# Mutating a minibinder against a Thermofilum OB domain protein

An aspartate near the N-terminus of the target, an OB domain-containing protein from Thermofilum, offered both its backbone and its charge to an 89-residue minibinder. Every structure and outcome here was computed, and none was measured at the bench.

Target: MEIVLDAYLKVRVSEITLESIVSEGPNYYLVVSWKGLKLKTRKVCTVGFVESVSEGSRFTDVILGHEGALVLVRVWPDRSVHDSVAGISAGDAVKVLGTLRVFREQVYISPLVLRKVRPEYISEFVRRIEGDREAIFASLVERMPAGENTLKAGKSI

Starting binder: QKEKEFYLEEKNGRYSLYSKNPDDDLDYISARAGSAEELLIFLAILARNYGKDSKVKYRSKGKEETLTVAELIKKVDSGEIKVKDFENQ

Folding the sequences together gives this model.
């Protein structure tokens, strides 16, 4: 049962893996399995602690860590989000909204939004991941005919 | 705690749901619905996270009105709000 969403889906850092990515044309989609649902999106929202910030000549890399997993956030200097990087240091709790890219078999987030949050927000965010998925599941099941295993929400937008 | 401002904008039968929030720590929601089912999913997420009585500024055909999430869900379910599904291939 697969649903494609055109929204910044809340996900854990640990869910952003190369194995969970499917390519469709120029786009990379994350597929998250949850209680028999497959949630498919090219747009993600996640949180973590900054492990490092590495400024290079072509881009700035921010490594986010949460729950023992890491994700790369890559900021290009010609993007408006680049100005946000100056306020971010190792140890900071941050929220990122962005799209997924793959380069040389490495997954990274191309951010639209990257900003500091209070560390307490991370626990709240994790609870909201589950709440969002429960709301999605309830909405789909409520409107699905009895005995149907395939959701029509698999039509993309 | 400030109430979040939610917006639902209709353009050519398609709906964009987003939040304007003056607080830096609040969730940023930016979603585009290409079907009634997708719009209902986004509204269900709002209802769970912020309550079904949350206010949404609904903008369609040059008009704006404030409705609750619950009222919007009813309008989509009844077909009063129609989401064009021209994206079928």
């Amino acid at each position: 049962m697969e649903i494609v969403l055109d929204a910044y889906l809340k996900v854990r850092v640990s869910e952003i893996t190369l194995e969970s990515i499917v390519s469709e044309g120029p786009n990379y989609y994350l597929v998250v399995s949850w209680k028999g649902l497959k949630l498919k999106t090219r747009k993600v929202c996640t949180v973590g602690f900054v492990e490092s910030v590495s400024e290079g000549s072509r881009f700035t890399d921010v490594i986010l860590g949460h729950e023992g997993a890491l994700v790369l956030v890559r900021v290009w200097p010609d993007r408006s989000v680049h100005d946000s990087v100056a306020g971010i240091s190792a140890g900071d709790a941050v929220k990122v909204l962005g799209t997924l890219r793959v380069f040389r078999e490495q997954v990274y987030i191309s951010p639209l939004v990257l900003r500091k949050v209070r560390p307490e927000y991370i626990s709240e965010f994790v609870r909201r991941i589950e709440g969002d998925r429960e709301a999605i599941f309830a909405s789909l099941v409520e409107r699905m005919p009895a005995g149907e295993n395939t959701l029509k929400a698999g039509k993309s937008i | 705690q400030k109430e979040k401002e939610f917006y639902l904008e209709e353009k050519n039968g398609r709906y964009s749901l987003y939040s304007k929030n003056p607080d830096d720590d609040l969730d940023y929601i930016s979603a585009r619905a290409g079907s009634a089912e997708e719009l209902l999913i986004f509204l269900a997420i709002l209802a769970r996270n912020y309550g079904k009585d949350s206010k949404v500024k609904y903008r369609s055909k040059g008009k704006e009105e404030t409705l609750t999430v619950a009222e919007l869900i009813k309008k989509v379910d009844s077909g009063e709000i129609k989401v064009k599904d021209f994206e079928n291939q």

That aspartate, Asp6, paired with the binder's third strand, while the binder's first helix lay against the target helix bearing Ile136. Below, mutated positions belong to the binder and their contact partners to the target. The starting binder was the first running best.

## 1. S30L and I41E

Ser30 grazed Asp6, Ala7 and Tyr8, and Ile41 packed against Leu5 and Ile136. The change seemed to hurt predicted binding badly and was dropped. No reliable pose emerged, possibly because glutamate put a charge against a hydrophobic patch.

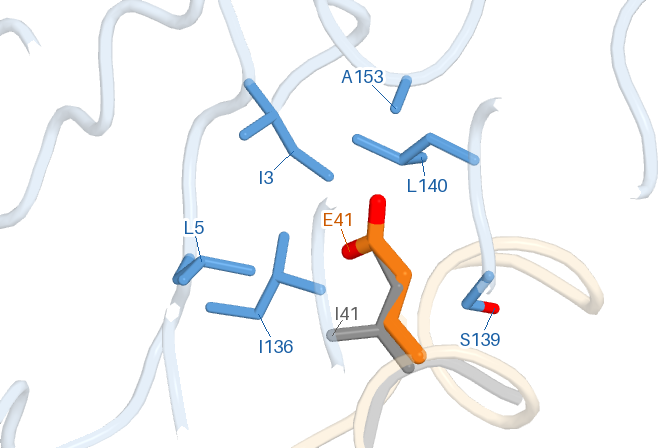
I41E overlaid on the earlier pose near Leu5 and Ile136, with the old side chain gray, the new orange and target residues blue. Throughout, dashed lines are the polar contacts of just the one model drawn; the text counts only contacts that most of the models share.

## 2. D24Y, D27E and I45F

Asp24 brushed Arg115, Asp27 formed a salt bridge with Arg128, and Ile45 rested on Asp132 and Ile136. After these mutations, the binder was predicted to bind far more loosely, so none was kept. Without a trustworthy pose, the cause stayed unclear.

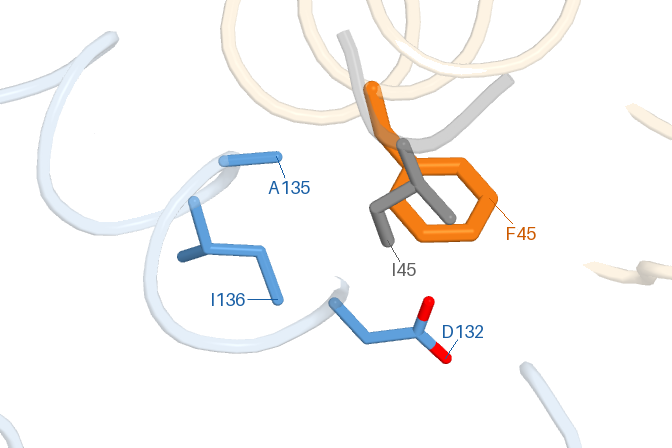
I45F beside the target's Asp132, Ala135 and Ile136.

## 3. A31V and I45F

Ala31, on the third strand, lightly touched Asp6 and Ala7, while Ile45 met Asp132 and Ile136. For this pair, the model expected binding to fall steeply, and it was discarded. Again no pose was convincing. Both mutants carrying Phe45 suggested too little room for a ring, though I45F was never tested alone.

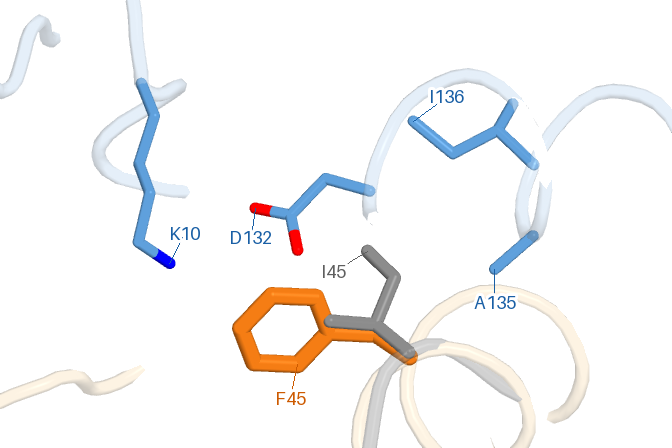
I45F overlaid on the earlier pose near Asp132 and Ile136.

## 4. L26P, I29F and S30N

The backbone of loop residue Leu26 hydrogen-bonded to Lys95, Ile29 had no steady partner, and Ser30 skimmed Asp6, Ala7 and Tyr8. Grafting these on greatly improved the predicted grip, giving a new running best. Pro26 kept the Lys95 bond and added a backbone hydrogen bond and packing with Tyr121. Phe29 found no steady partner and Asn30 made only light contact. Proline may have stiffened the loop in a useful shape, but its share was not isolated.

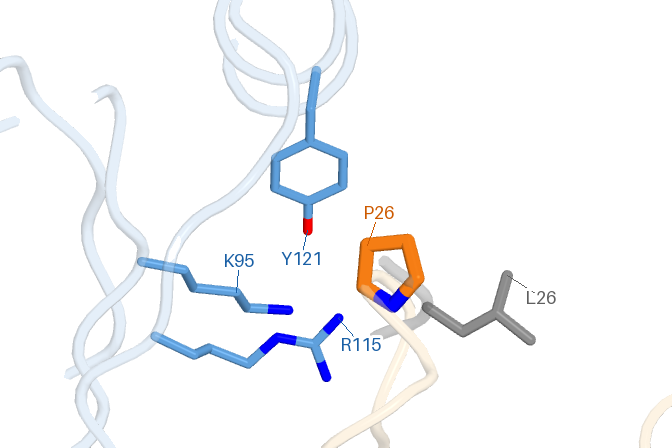
L26P with the target's Lys95, Arg115 and Tyr121.

## 5. F42Y and S54I

Phe42, on the first helix, packed against Leu5 and Ala7, and Ser54 had no steady target contact. What the pair did, basically, was boost predicted binding, and both were carried forward. Tyr42 kept the packing and hydrogen-bonded to the Asp6 backbone, although Ile41 lost Leu5. Since Ile54 also lacked a partner, the added hydroxyl was the likelier contributor.

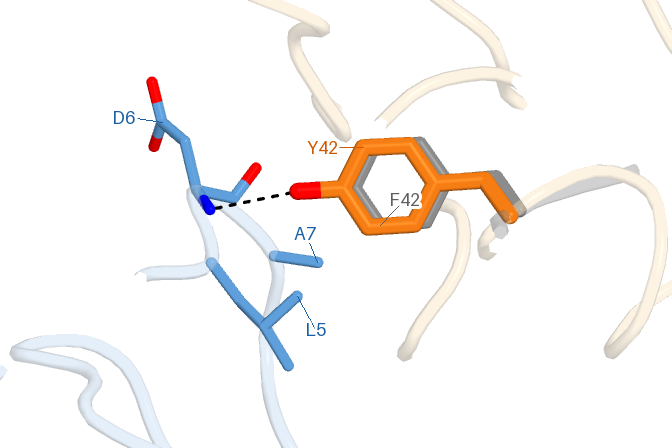
F42Y with the target's Leu5, Asp6 and Ala7.

## 6. R32Y and D77V

Arg32 packed on Asp6 and paired with it backbone to backbone, while Asp77, on the second helix, formed a salt bridge with Arg143. The change seemed to hurt in the model and was dropped. Tyr32 preserved both Asp6 contacts, but Val77 only grazed Arg143, and Ala31 lost its packing on Ala7. The missing charge pair plausibly mattered.

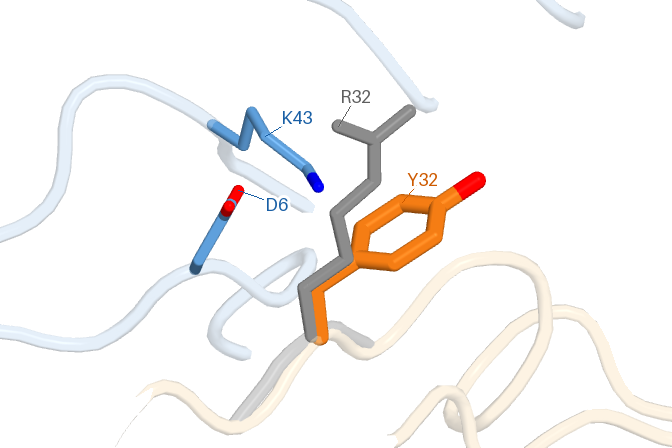
R32Y near the target's Asp6 and Lys43.

## 7. L40F and Y42H

Leu40 leaned on Arg143, and Tyr42 held Leu5, Ala7 and the Asp6 backbone. After both mutations, the binder was expected to bind more loosely, so the running best stood. Phe40 still packed on Arg143, whereas His42 only brushed its neighbors. Histidine was probably too short to replace tyrosine's packing and hydrogen bond.

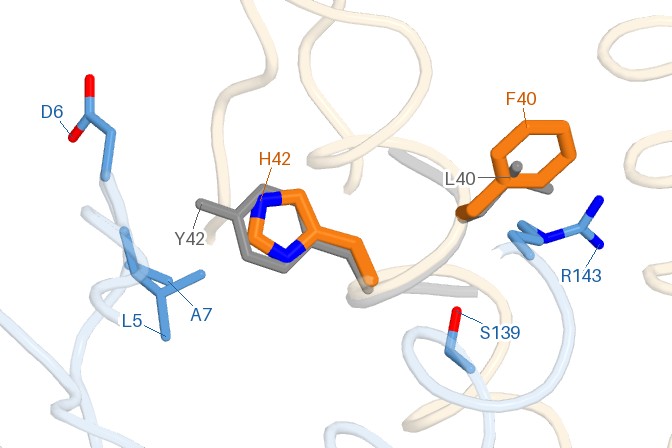
Y42H and L40F near the target's Leu5, Asp6, Ala7 and Arg143.

## 8. L40D, N49Y and D77F

Leu40 and Asp77 both engaged Arg143, and Asn49 hydrogen-bonded to Asp132. For this mutant, the model expected binding to fall sharply, and it was set aside. Asp40 took over the Arg143 salt bridge as Phe77 lost contact, and Tyr49 bonded to Asp132 and the Arg128 backbone. Arg32 stopped packing on Asp6, but the contacts hardly explained so large a drop.

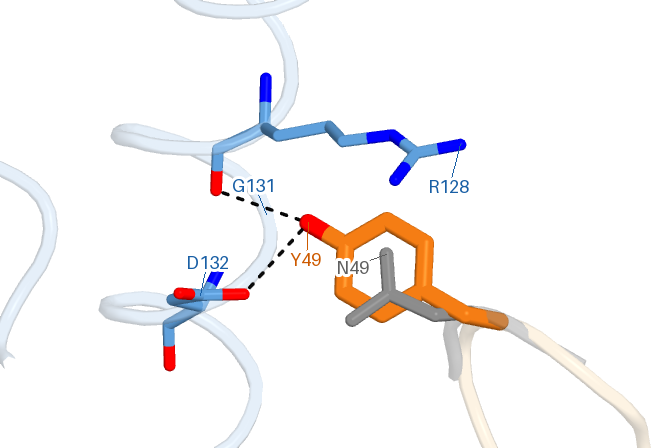
N49Y with the target's Arg128, Gly131 and Asp132.

## 9. D25N, P26F and R32L

Asp25 had no steady partner, Pro26 now only skimmed Lys95 and Tyr121, and Arg32 paired with Asp6. Grafting these on greatly loosened the predicted grip, and none was retained. No dependable pose remained to inspect, though losing proline may have relaxed the loop.

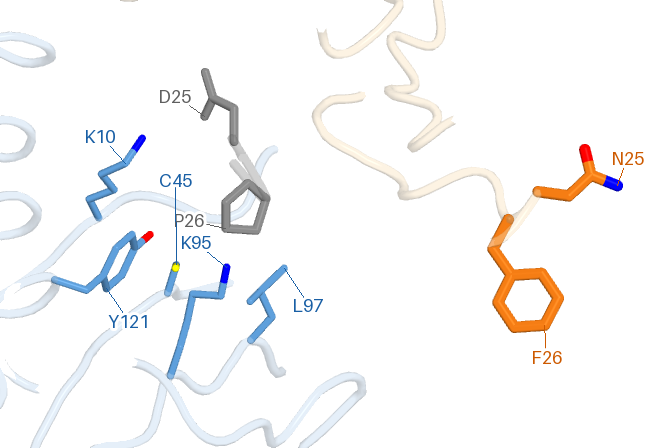
P26F and D25N overlaid on the earlier pose near Lys95, Leu97 and Tyr121.

## 10. P26L, Y42W and N49R

Pro26 sat lightly against Lys95 and Tyr121, Tyr42 held Leu5, Asp6 and Ala7, and Asn49 bonded to Asp132. What these did, basically, was reduce predicted binding severely, so they were dropped. Leu26 had no steady contact, Trp42 kept only Ala7, and Arg32 lost its backbone pairing with Asp6. Arg49 bridged to Asp132 but approached Lys10 and Arg128, where repulsion may have compounded those losses.

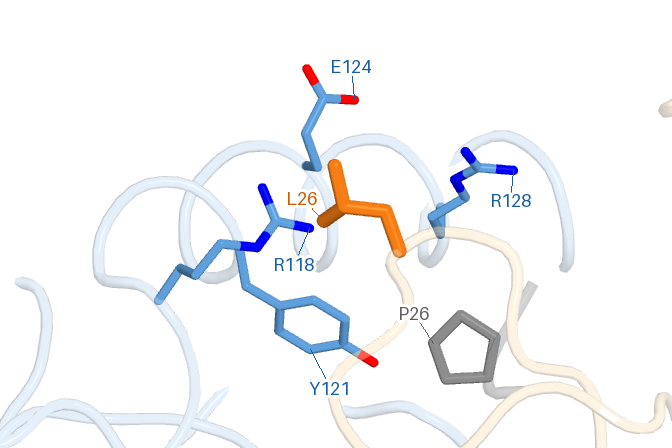
P26L near the target's Tyr121 and Arg128, with the old binder overlaid on the new pose.

## 11. E3P and L40G

Glu3 had no steady target contact, and Leu40 packed against Arg143. The change seemed to do essentially nothing to predicted binding and was not adopted. Pro3 remained unengaged and Gly40 merely grazed Ser139 and Arg143, suggesting that leucine's packing was dispensable.

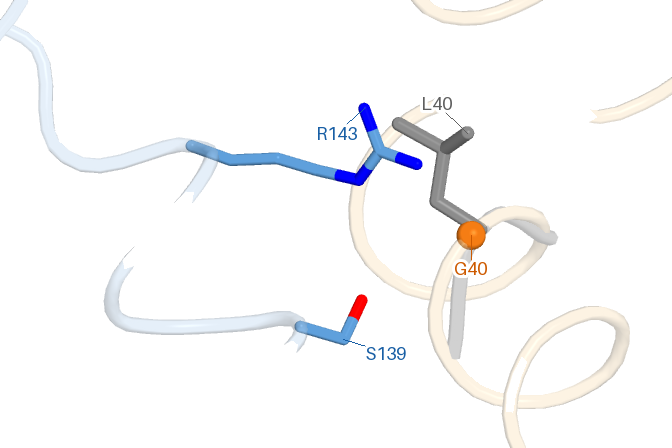
L40G near the target's Ser139 and Arg143.

## 12. D24K and E38I

Asp24 now lacked a steady partner, and Glu38 brushed Val4, Leu5 and Asp6. After these mutations, the binder was predicted to bind tighter and became the running best. Lys24 grazed Arg115, Ile38 grazed Ile3, Val4 and Leu5, and Tyr42 stopped packing on Leu5. These contacts explained little, though isoleucine may have suited the hydrophobic strand better than an acid near Asp6.

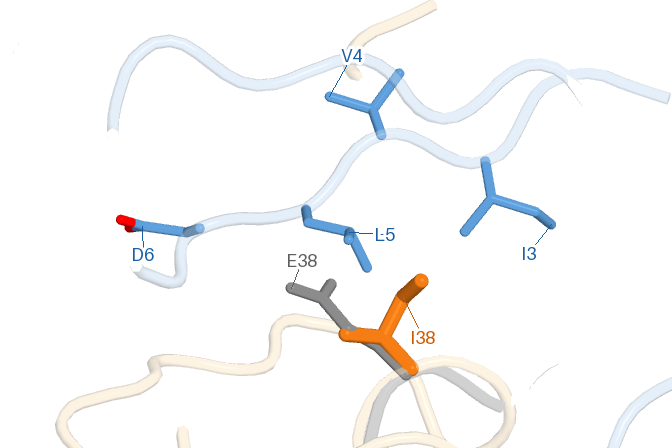
E38I beside the target's Ile3, Val4, Leu5 and Asp6.

## 13. P22G and N30S

Pro22 lightly touched Val113, and Asn30 by now packed on Tyr8. For this pair, the model expected binding to hold, and the running best stayed. Gly22 lost contact, Ser30 only skimmed its neighbors, and Asp27 lost a hydrogen bond to Tyr121. The binder's Tyr28 picked up packing on Tyr8, perhaps compensating.

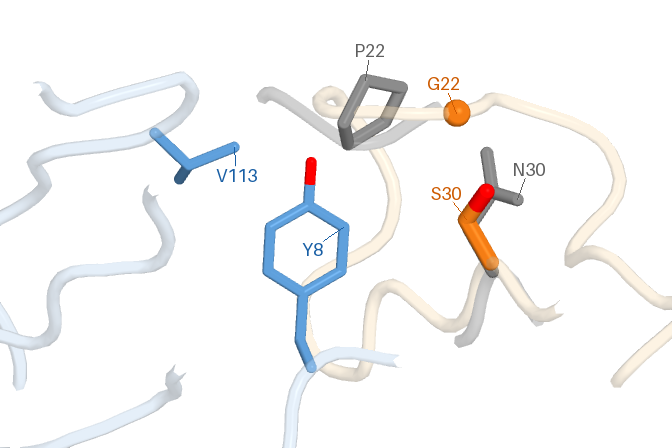
N30S and P22G near the target's Tyr8 and Val113.

## 14. A31P, I41A and Y42W

Ala31 packed on Ala7, Ile41 on Ile136 and Leu140, and Tyr42 held Ala7 and the Asp6 backbone. Grafting these on drastically loosened the predicted grip, and they were discarded. No credible pose formed. Proline could have distorted the strand, alanine hollowed the hydrophobic contact, or tryptophan forfeited the hydroxyl's bond.

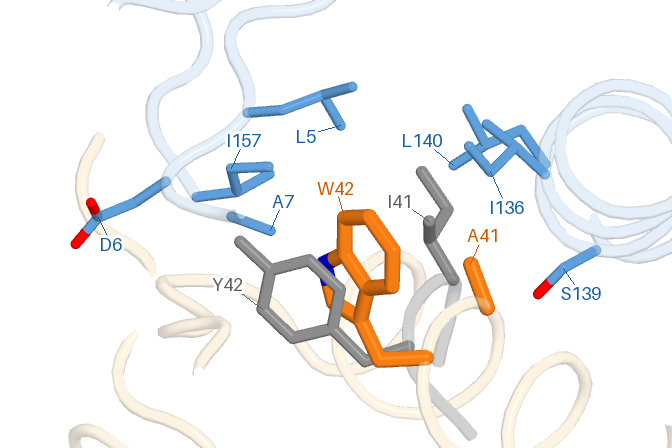
I41A and Y42W near the target's Asp6, Ala7, Ile136 and Leu140.

## 15. Y42K and R48N

Tyr42 engaged Asp6 and Ala7, while Arg48 lay across Gly131 and Ala135 and formed a salt bridge with Glu134. What the pair did, basically, was reduce predicted binding heavily, so neither was kept. Lys42 retained only Ala7. Asn48 kept its packing and bonded to Asp132, which apparently could not offset losing both the Glu134 bridge and the Asp6 bond.

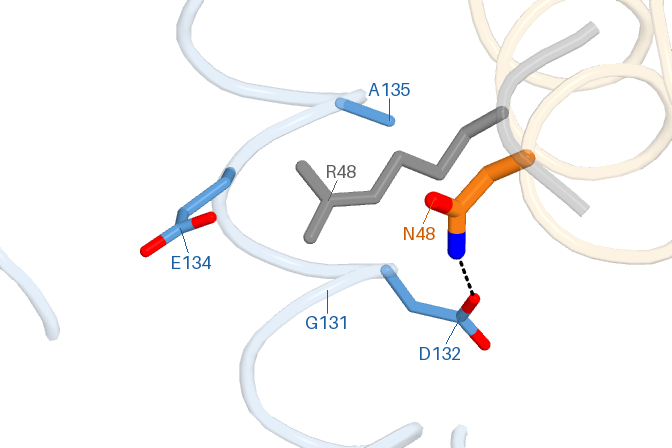
R48N with the target's Gly131, Asp132, Glu134 and Ala135.

## 16. Y28F and R48L

Tyr28 packed on Leu97, and Arg48 reached over Gly131 and Ala135 to Glu134. The change seemed to hurt predicted binding and was dropped. Phe28 had no steady contact, and the binder's loop lost hydrogen bonds to Lys95 and Tyr121. Leu48 preserved the packing without the salt bridge, so either mutation could have contributed.

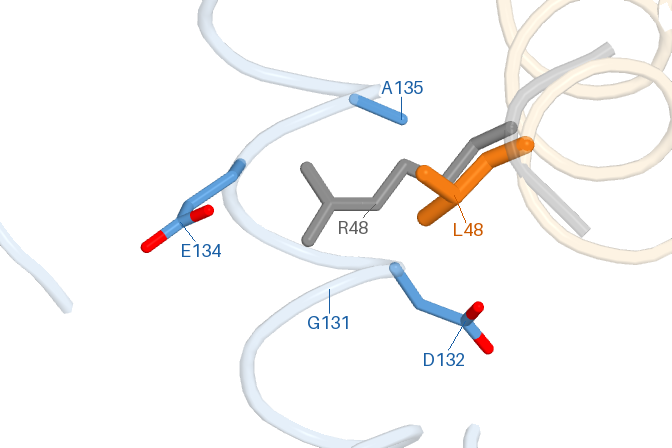
R48L with the target's Gly131, Glu134 and Ala135.

## 17. D25E, R48T and D77A

Asp25 had no steady partner, while Arg48 and Asp77 formed salt bridges with Glu134 and Arg143. After these mutations, the binder was expected to bind more loosely, and the running best stood. Glu25 stayed unengaged, Thr48 kept only Ala135, and Ala77 just brushed Arg143. Both bridges vanished, as did the one from Asp27 to Arg128, probably weakening the interface together.

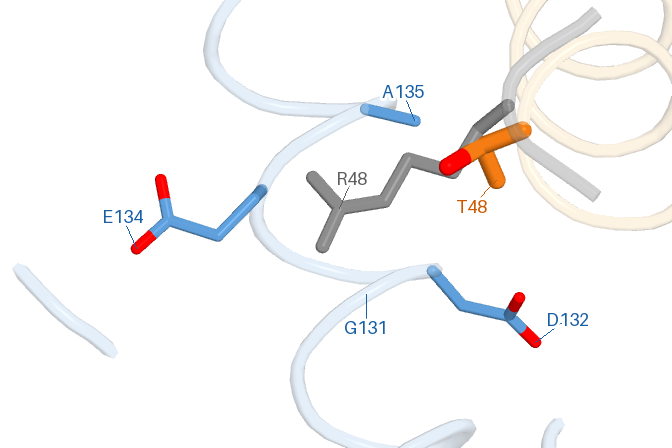
R48T with the target's Gly131, Glu134 and Ala135.

## What the predictions favored

Mutant 12 was the overall best, carrying D24K, L26P, I29F, S30N, E38I, F42Y and S54I. Its modelled interface was confident, and its predicted binding far exceeded the starting binder's.

Final binder: QKEKEFYLEEKNGRYSLYSKNPDKDPDYFNARAGSAEILLIYLAILARNYGKDIKVKYRSKGKEETLTVAELIKKVDSGEIKVKDFENQ

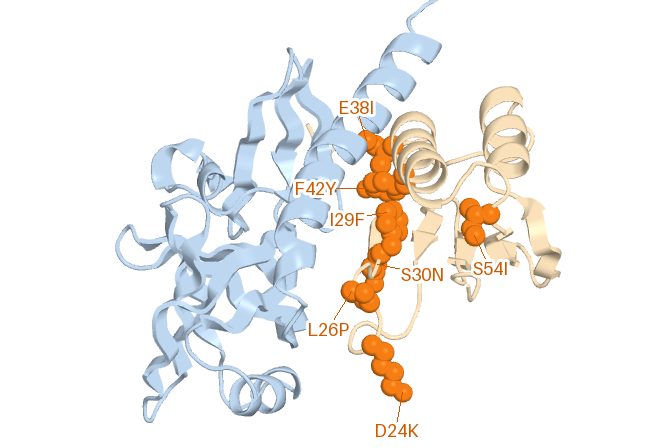
The final complex, with the target pale blue, the binder pale orange and side chains changed from the start as orange spheres.

Most mutations came in groups, so preferences at single positions remained inferences. The predictions favored a binder that engaged the target's Asp6 backbone through both the Arg32 main chain and Tyr42, with small Ala31 against Ala7. They favored aliphatic Ile41 and Ile45 on Ile136, and a loop with Pro26 by Lys95 and Tyr121 and Tyr28 on Leu97. Around this core, Asp27, Arg48 and Asp77 complemented the target's Arg128, Glu134 and Arg143, and Asn49 bonded to Asp132.

Binder positions 22, 30 and 40 tolerated smaller residues. The predictions argued against a charged or small residue at 41, phenylalanine at 45, bulky replacements at 26 or 49, histidine, lysine or tryptophan at 42, and removing the charge at 48 or 77.